The target was the chi subunit of DNA polymerase III from Nitrosomonas.

Target sequence: MTEIYFYSNAADKLRVACRLCEKALSQNARIIVYALNQTTLEKLDKLLWTFQQTSFLPHCFMHDDTALVKSTPIVLSGSVVLENGCTILLNLHEQCPPDFAQFKRVIEVAGQSYADKISARKRYRFYQQAGYVLHHHQLQQH

Starting nanobody, numbered sequentially along the chain: QVQLVETGGGLVQPGGSLRLSCTASGFIVKYHFMTWYRQAPGKQRELVAVIDGGKGRTNYTDSVRGRFTISRDNTKNMVYLQMNSLKPEDTAVYYCNVVGSESWGQGTQVTVSS

All structures and changes in binding were computational predictions, not laboratory measurements.

## Trial 1: G53->D

In the starting design, which served as the first template, CDR2 residue G53 grazed target L68. G53->D was predicted to be detrimental to binding. The variant could not be placed reliably on the target. Target D64 lay nearby, so repulsion between the two carboxylates was a plausible cause.

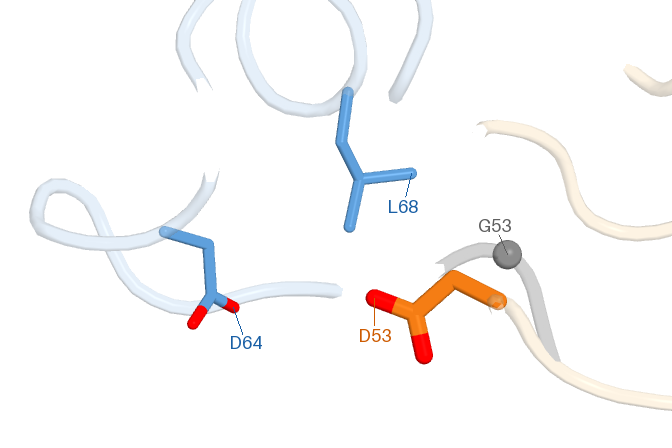
G53->D near target D64 and L68, with the old residue in gray, the new one in orange and target residues in blue. In every panel, a dashed line is a polar contact in that particular model; some don't hold up in repeat predictions, and the text doesn't count them.

## Trial 2: H32->E

Binder H32, in CDR1, lightly touched target S71. H32->E weakened predicted binding, and no dependable complex emerged. The small original contact did not explain this result, although an added negative charge may have suited this acidic region of the target poorly.

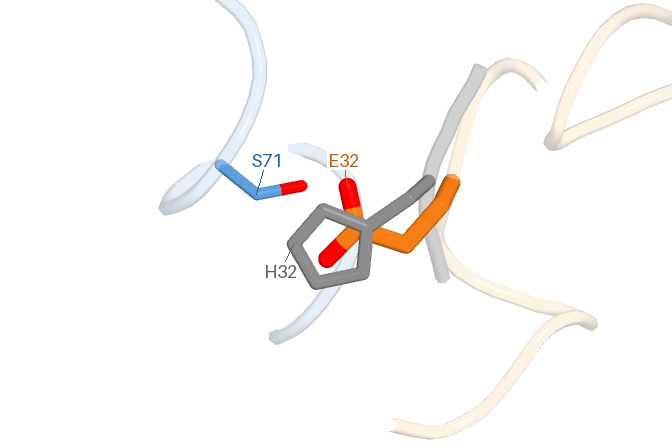
H32->E beside target S71.

## Trial 3: Y31->K/T58->Y/N59->D

Binder Y31 in CDR1 rested against target D65 and A67 and made a backbone hydrogen bond to S71. In CDR2, T58 brushed target W49, while N59 packed against it and hydrogen-bonded to its backbone. The predicted comparison favored the template. The variant's binding mode was uncertain, and with two contact sites altered at once, no single mutation could be blamed.

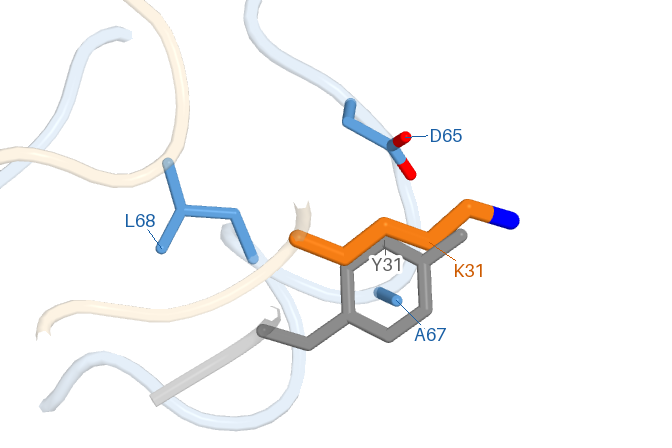
Y31->K with target D65, A67 and L68.

## Trial 4: V50->F

Binder V50, at the base of CDR2, lay against target F56. The predicted effect of V50->F was weaker binding, and the model found no convincing arrangement of the two chains. Both side chains are hydrophobic, so size was the probable difficulty: a phenyl ring may not have fitted where valine already met the target.

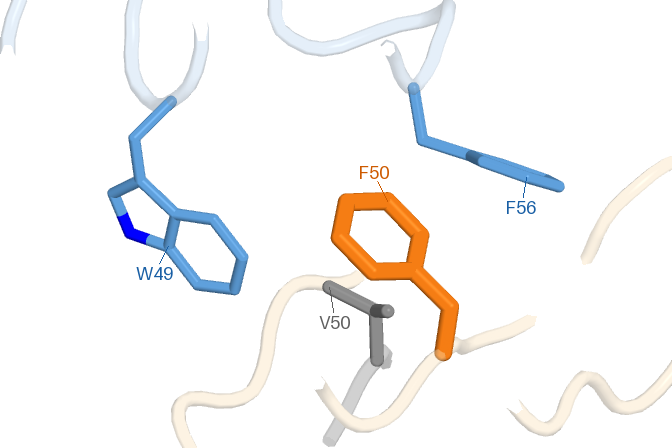
V50->F near target W49 and F56.

## Trial 5: F33->Y/G54->A/N59->H

Binder F33 in CDR1 contacted target F56, P58 and H59. Binder G54 in CDR2 skimmed target L68, and binder N59 engaged target W49. Together the mutations were predicted to impair binding, and the complex was poorly defined. A hydroxyl in a largely nonpolar patch or a stiffer CDR2 turn could have contributed, but the effects were not separable.

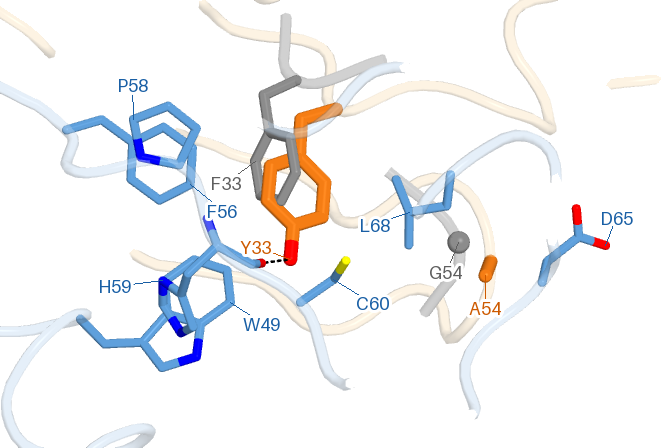
F33->Y and G54->A with target W49, F56, P58, H59, C60, D65 and L68.

## Trial 6: Y31->P/R57->S

Binder Y31 contacted target D65, A67 and S71, while CDR2 residue R57 formed a salt bridge with target D45 and leaned on W49. Y31->P/R57->S reduced computed binding and left the docking unresolved. Serine has neither arginine's charge nor its reach, and proline constrains the backbone, so either mutation could have been responsible.

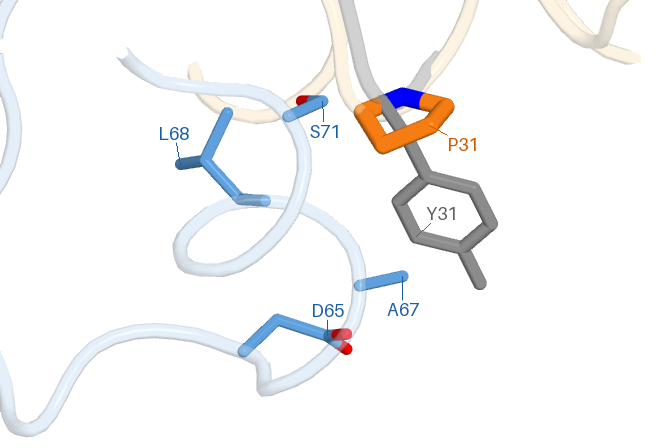
Y31->P overlaid on the template's pose, with target D65, A67, L68 and S71.

## Trial 7: Y31->R/G53->Y

Binder Y31 lay on target D65 and A67, and binder G53 only just reached target L68. In predicted binding, the variant and the template were roughly tied. The new Y53 packed against target C60, D64 and L68 and hydrogen-bonded to D64. However, binder R31 only grazed target D65 and L68, and framework residue L47 lost its contact with target S55. Gains and losses may have canceled, and the template was kept.

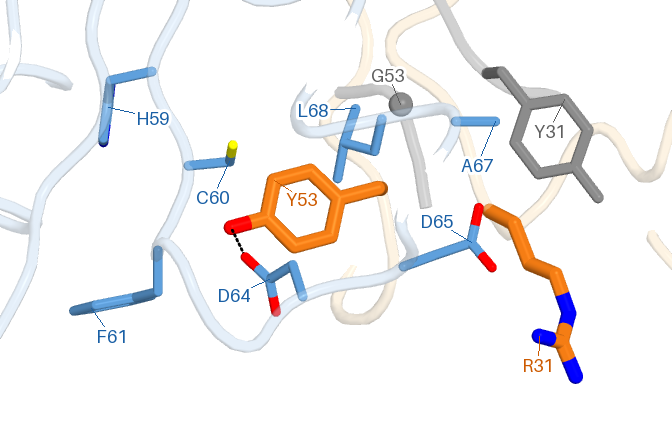
Y31->R and G53->Y with target H59, C60, F61, D64, D65, A67 and L68.

## Trial 8: Y31->P

This mutation alone replaced binder Y31, which contacted target D65 and A67 and made the backbone hydrogen bond to S71. Its expected effect was weaker binding, with no well-supported complex. Proline was therefore unfavorable even with binder R57 intact, probably because it removed the aromatic surface and restricted the CDR1 backbone.

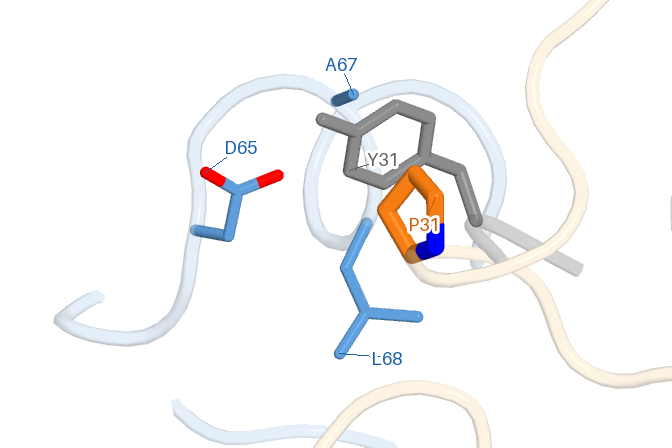
Y31->P with target D65, A67 and L68.

## Trial 9: Y31->W/F33->W

Binder Y31 faced target D65, A67 and S71, and binder F33 sat on target F56, P58 and H59. The pair of mutations was predicted to benefit binding, and the variant became the template. W31 preserved the tyrosine's contacts, including the backbone hydrogen bond. W33 kept those of the phenylalanine and also reached target W49, while binder H32 settled against target S71. The larger rings probably covered more nonpolar surface, although neither mutation was tested alone.

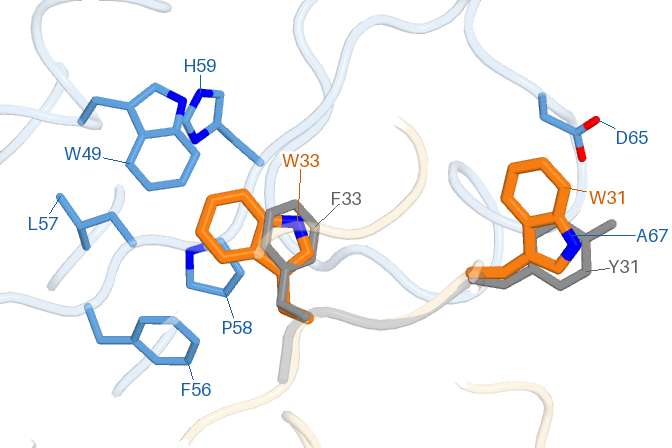
Y31->W and F33->W with target W49, F56, L57, P58, H59, D65 and A67.

## Trial 10: N59->W

Binder N59 packed against target W49 and hydrogen-bonded to its backbone. N59->W left predicted binding essentially unchanged and was not adopted. The tryptophan still contacted target W49 but lacked the hydrogen bond, and binder W31 gained a contact with target L68. Extra packing may have offset the lost polar interaction.

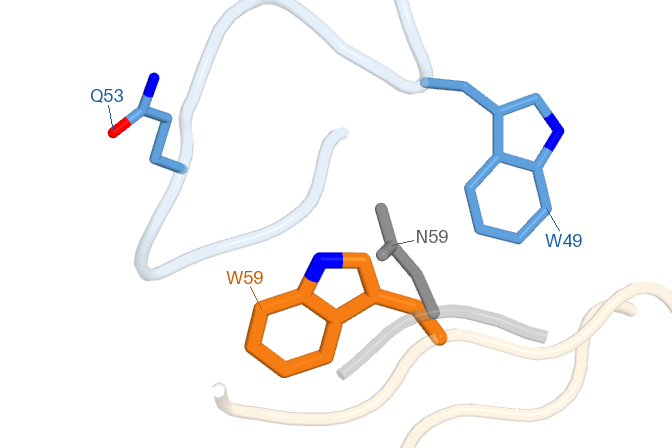
N59->W beside target W49 and Q53.

## Trial 11: D52->E/G53->A/G54->W

In CDR2, binder D52 rested on target W49, and both glycines made marginal contact with target L68. The predicted advantage went to the template. Binder W54 packed against target D64 and L68, but A53 had no stable partner, E52 only brushed target W49 and H59, and H32 lost its packing on target S71. Replacing both glycines may have distorted the turn enough to outweigh the new contacts.

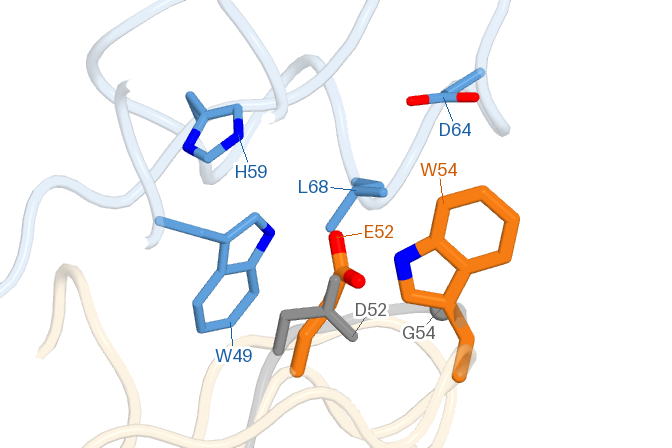
D52->E and G54->W with target W49, H59, D64 and L68.

## Trial 12: D52->E

Binder D52, which lay against target W49, was now mutated alone. The predicted effect of D52->E was stronger binding, and the variant became the template. E52 contacted the same target residue, so the contacts offered no clear explanation. The longer side chain may simply have positioned its carboxylate more comfortably. The result suggested that one or both glycine replacements accounted for the predicted loss in trial 11.

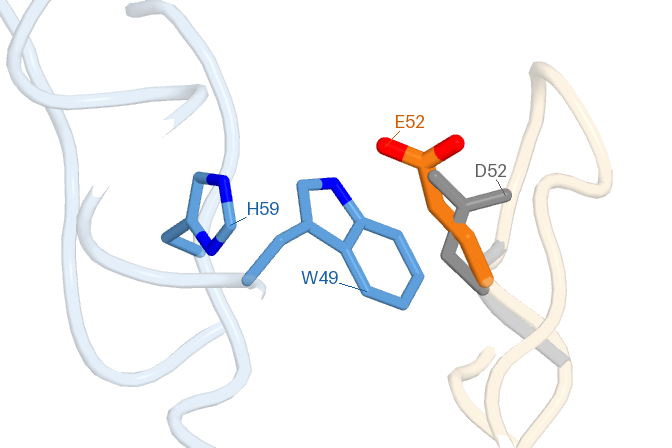
D52->E near target W49 and H59.

## Trial 13: G53->W/R57->Y/T58->I

Binder G53 and T58 lightly touched target L68 and W49, respectively, and binder R57 paired with target D45 while packing on W49. The combination was predicted to be strongly detrimental to binding, and no reliable complex was obtained. Tyrosine could not reproduce the salt bridge, which may have mattered. Bulk alone at binder position 53 was a less persuasive explanation, since tyrosine had fitted there in trial 7.

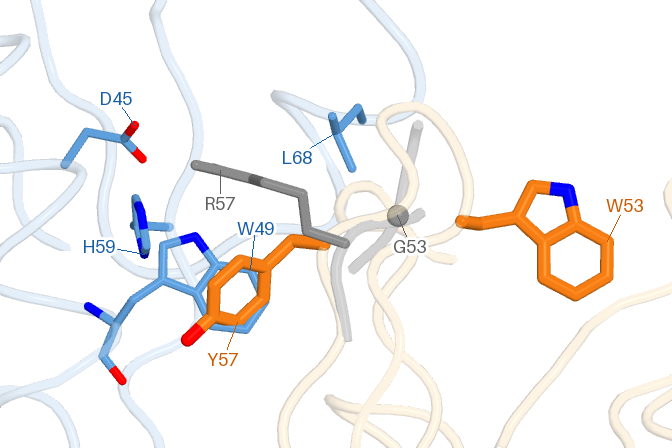
G53->W and R57->Y overlaid on the template's pose, with target D45, W49, H59 and L68.

## Trial 14: I28->T/N59->W/V99->I

Binder I28 in CDR1 had no persistent target contact, N59 engaged target W49, and V99 in CDR3 contacted target F56, P58 and P73. I28->T/N59->W/V99->I strengthened predicted binding, and all three mutations were carried forward.

Binder W59 now spread across target W49 and the loop residues Q53, T54, S55 and F56. Binder W33 added packing on target L68 and T72 and a hydrogen bond to T72. Meanwhile, binder T28 made no lasting contact, I99 retained only target P58, and binder T35 and E52 lost their packing on target F56 and W49, respectively. Broader coverage by the tryptophans was a plausible reason for the gain. Because N59->W had been neutral in trial 10, any benefit from it apparently depended on the accompanying mutations or on binder E52.

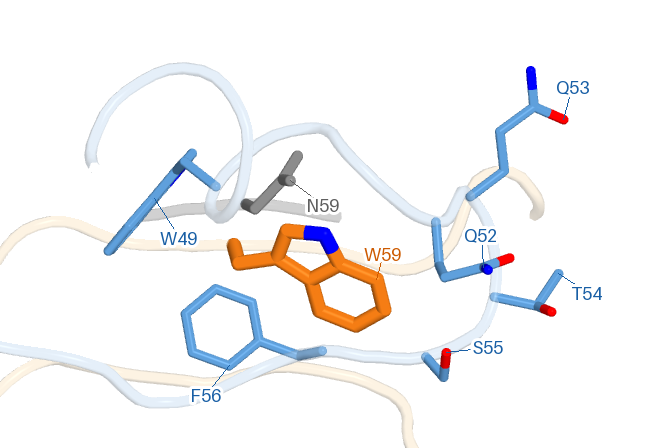
N59->W with target W49, Q52, Q53, T54, S55 and F56.

## Trial 15: W33->M/T58->V

Binder W33 contacted target W49, F56, P58, H59, L68 and T72, hydrogen-bonding to the last, whereas binder T58 grazed target W49. The template came out ahead in predicted binding. Binder M33 reached only target F56 and P58. Binder W31 lost its contact with target A67, and both W31 and H32 lost their hold on target S71. A new backbone hydrogen bond from binder V58 to target W49, and renewed packing there by E52, did not compensate. The narrower methionine probably supported CDR1 less well than the indole ring.

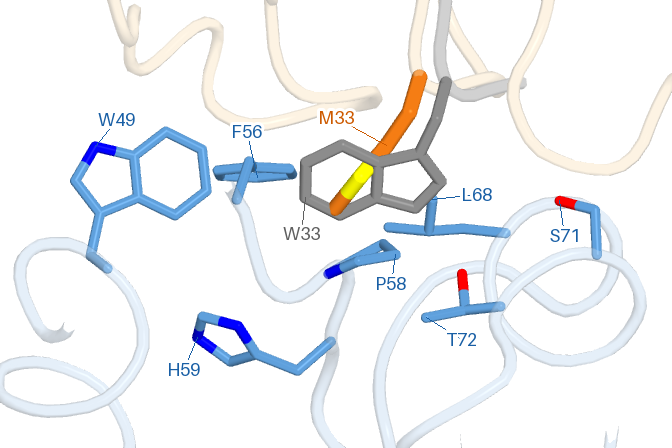
W33->M with target W49, F56, P58, H59, L68, S71 and T72.

## Trial 16: W33->S/R57->F

Binder W33 spanned the patch around target F56 and P58, and binder R57 supplied the salt bridge to target D45. The expected effect of W33->S/R57->F was much weaker binding, and the variant could not be docked with confidence. It had given up both a broad aromatic surface and a charge pair, whose separate contributions remained unknown.

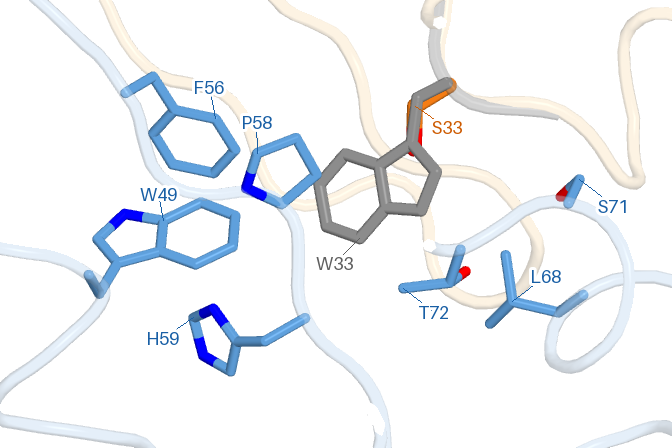
W33->S overlaid on the template's pose, with target W49, F56, P58, H59, L68, S71 and T72.

## Trial 17: E102->S

Binder E102, in CDR3, made no sustained contact with the target. E102->S was predicted to be neutral for binding and was not retained. The serine also stayed clear of the target, consistent with a position outside the interface.

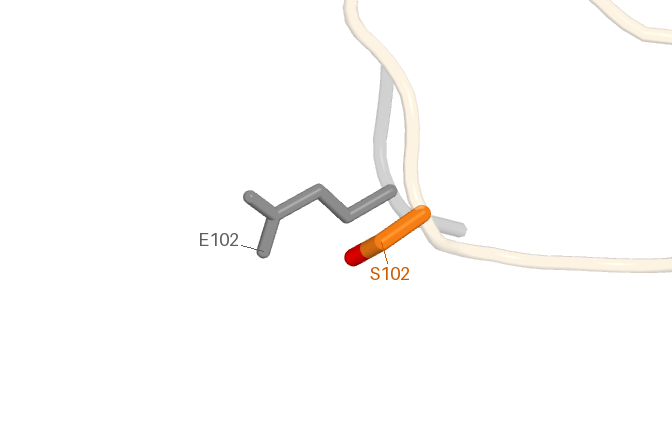
E102->S, with no target residue close enough to be drawn.

## Trial 18: G53->D/T58->L

Binder G53 and T58 made only glancing contacts with target L68 and W49, respectively. G53->D/T58->L greatly weakened predicted binding and yielded no trustworthy complex. As in trial 1, the aspartate may have been repelled by target D64, although the leucine could also have contributed.

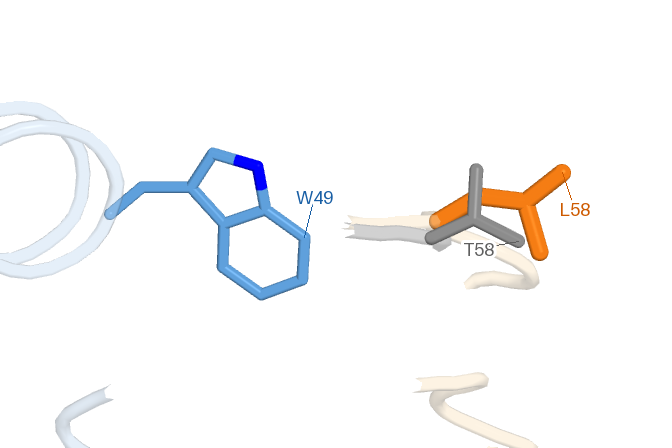
T58->L beside target W49.

## Final design and target preferences

The best design came from trial 14 and carried I28->T/Y31->W/F33->W/D52->E/N59->W/V99->I. Its predicted binding was far better than that of the starting nanobody, and its interface was modeled with moderate confidence.

Final sequence: QVQLVETGGGLVQPGGSLRLSCTASGFTVKWHWMTWYRQAPGKQRELVAVIEGGKGRTWYTDSVRGRFTISRDNTKNMVYLQMNSLKPEDTAVYYCNVIGSESWGQGTQVTVSS

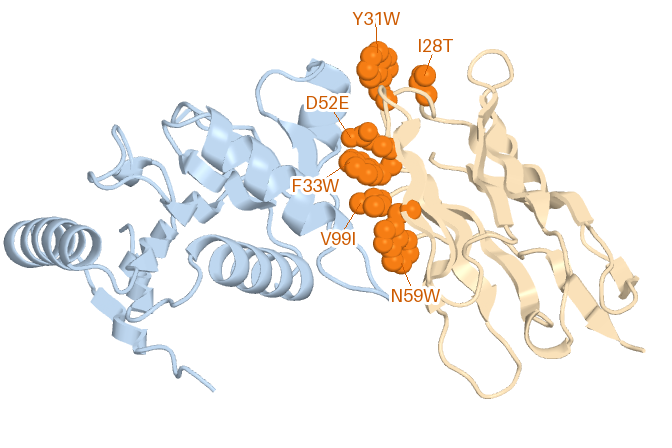
The final complex, with the target in pale blue, the binder in pale orange and the side chains that differ from the start as orange spheres.

The predictions favored broad aromatic coverage of the target surface around W49, F56 and P58. Binder W33 lay at the center of this patch and hydrogen-bonded to target T72. Binder W59 covered target W49 and the Q53 to F56 loop, though its value depended on context. Binder W31 packed on target D65 and A67 and, with H32, held target S71. The smaller hydrophobic binder residues L47 and V50 met target F56, I99 met target P58, and framework residue D62 rested on target Q53.

Among charged binder residues, the predictions favored glutamate over aspartate at position 52 and supported keeping R57 opposite target D45. Every variant lacking that arginine was predicted to bind worse, although each carried other mutations.

The clearest changes to avoid were proline at binder position 31, glutamate at 32, phenylalanine at 50 and aspartate at 53, each unfavorable on its own in the predictions. Evidence from combined mutations also argued against shrinking binder W33 or replacing both G53 and G54.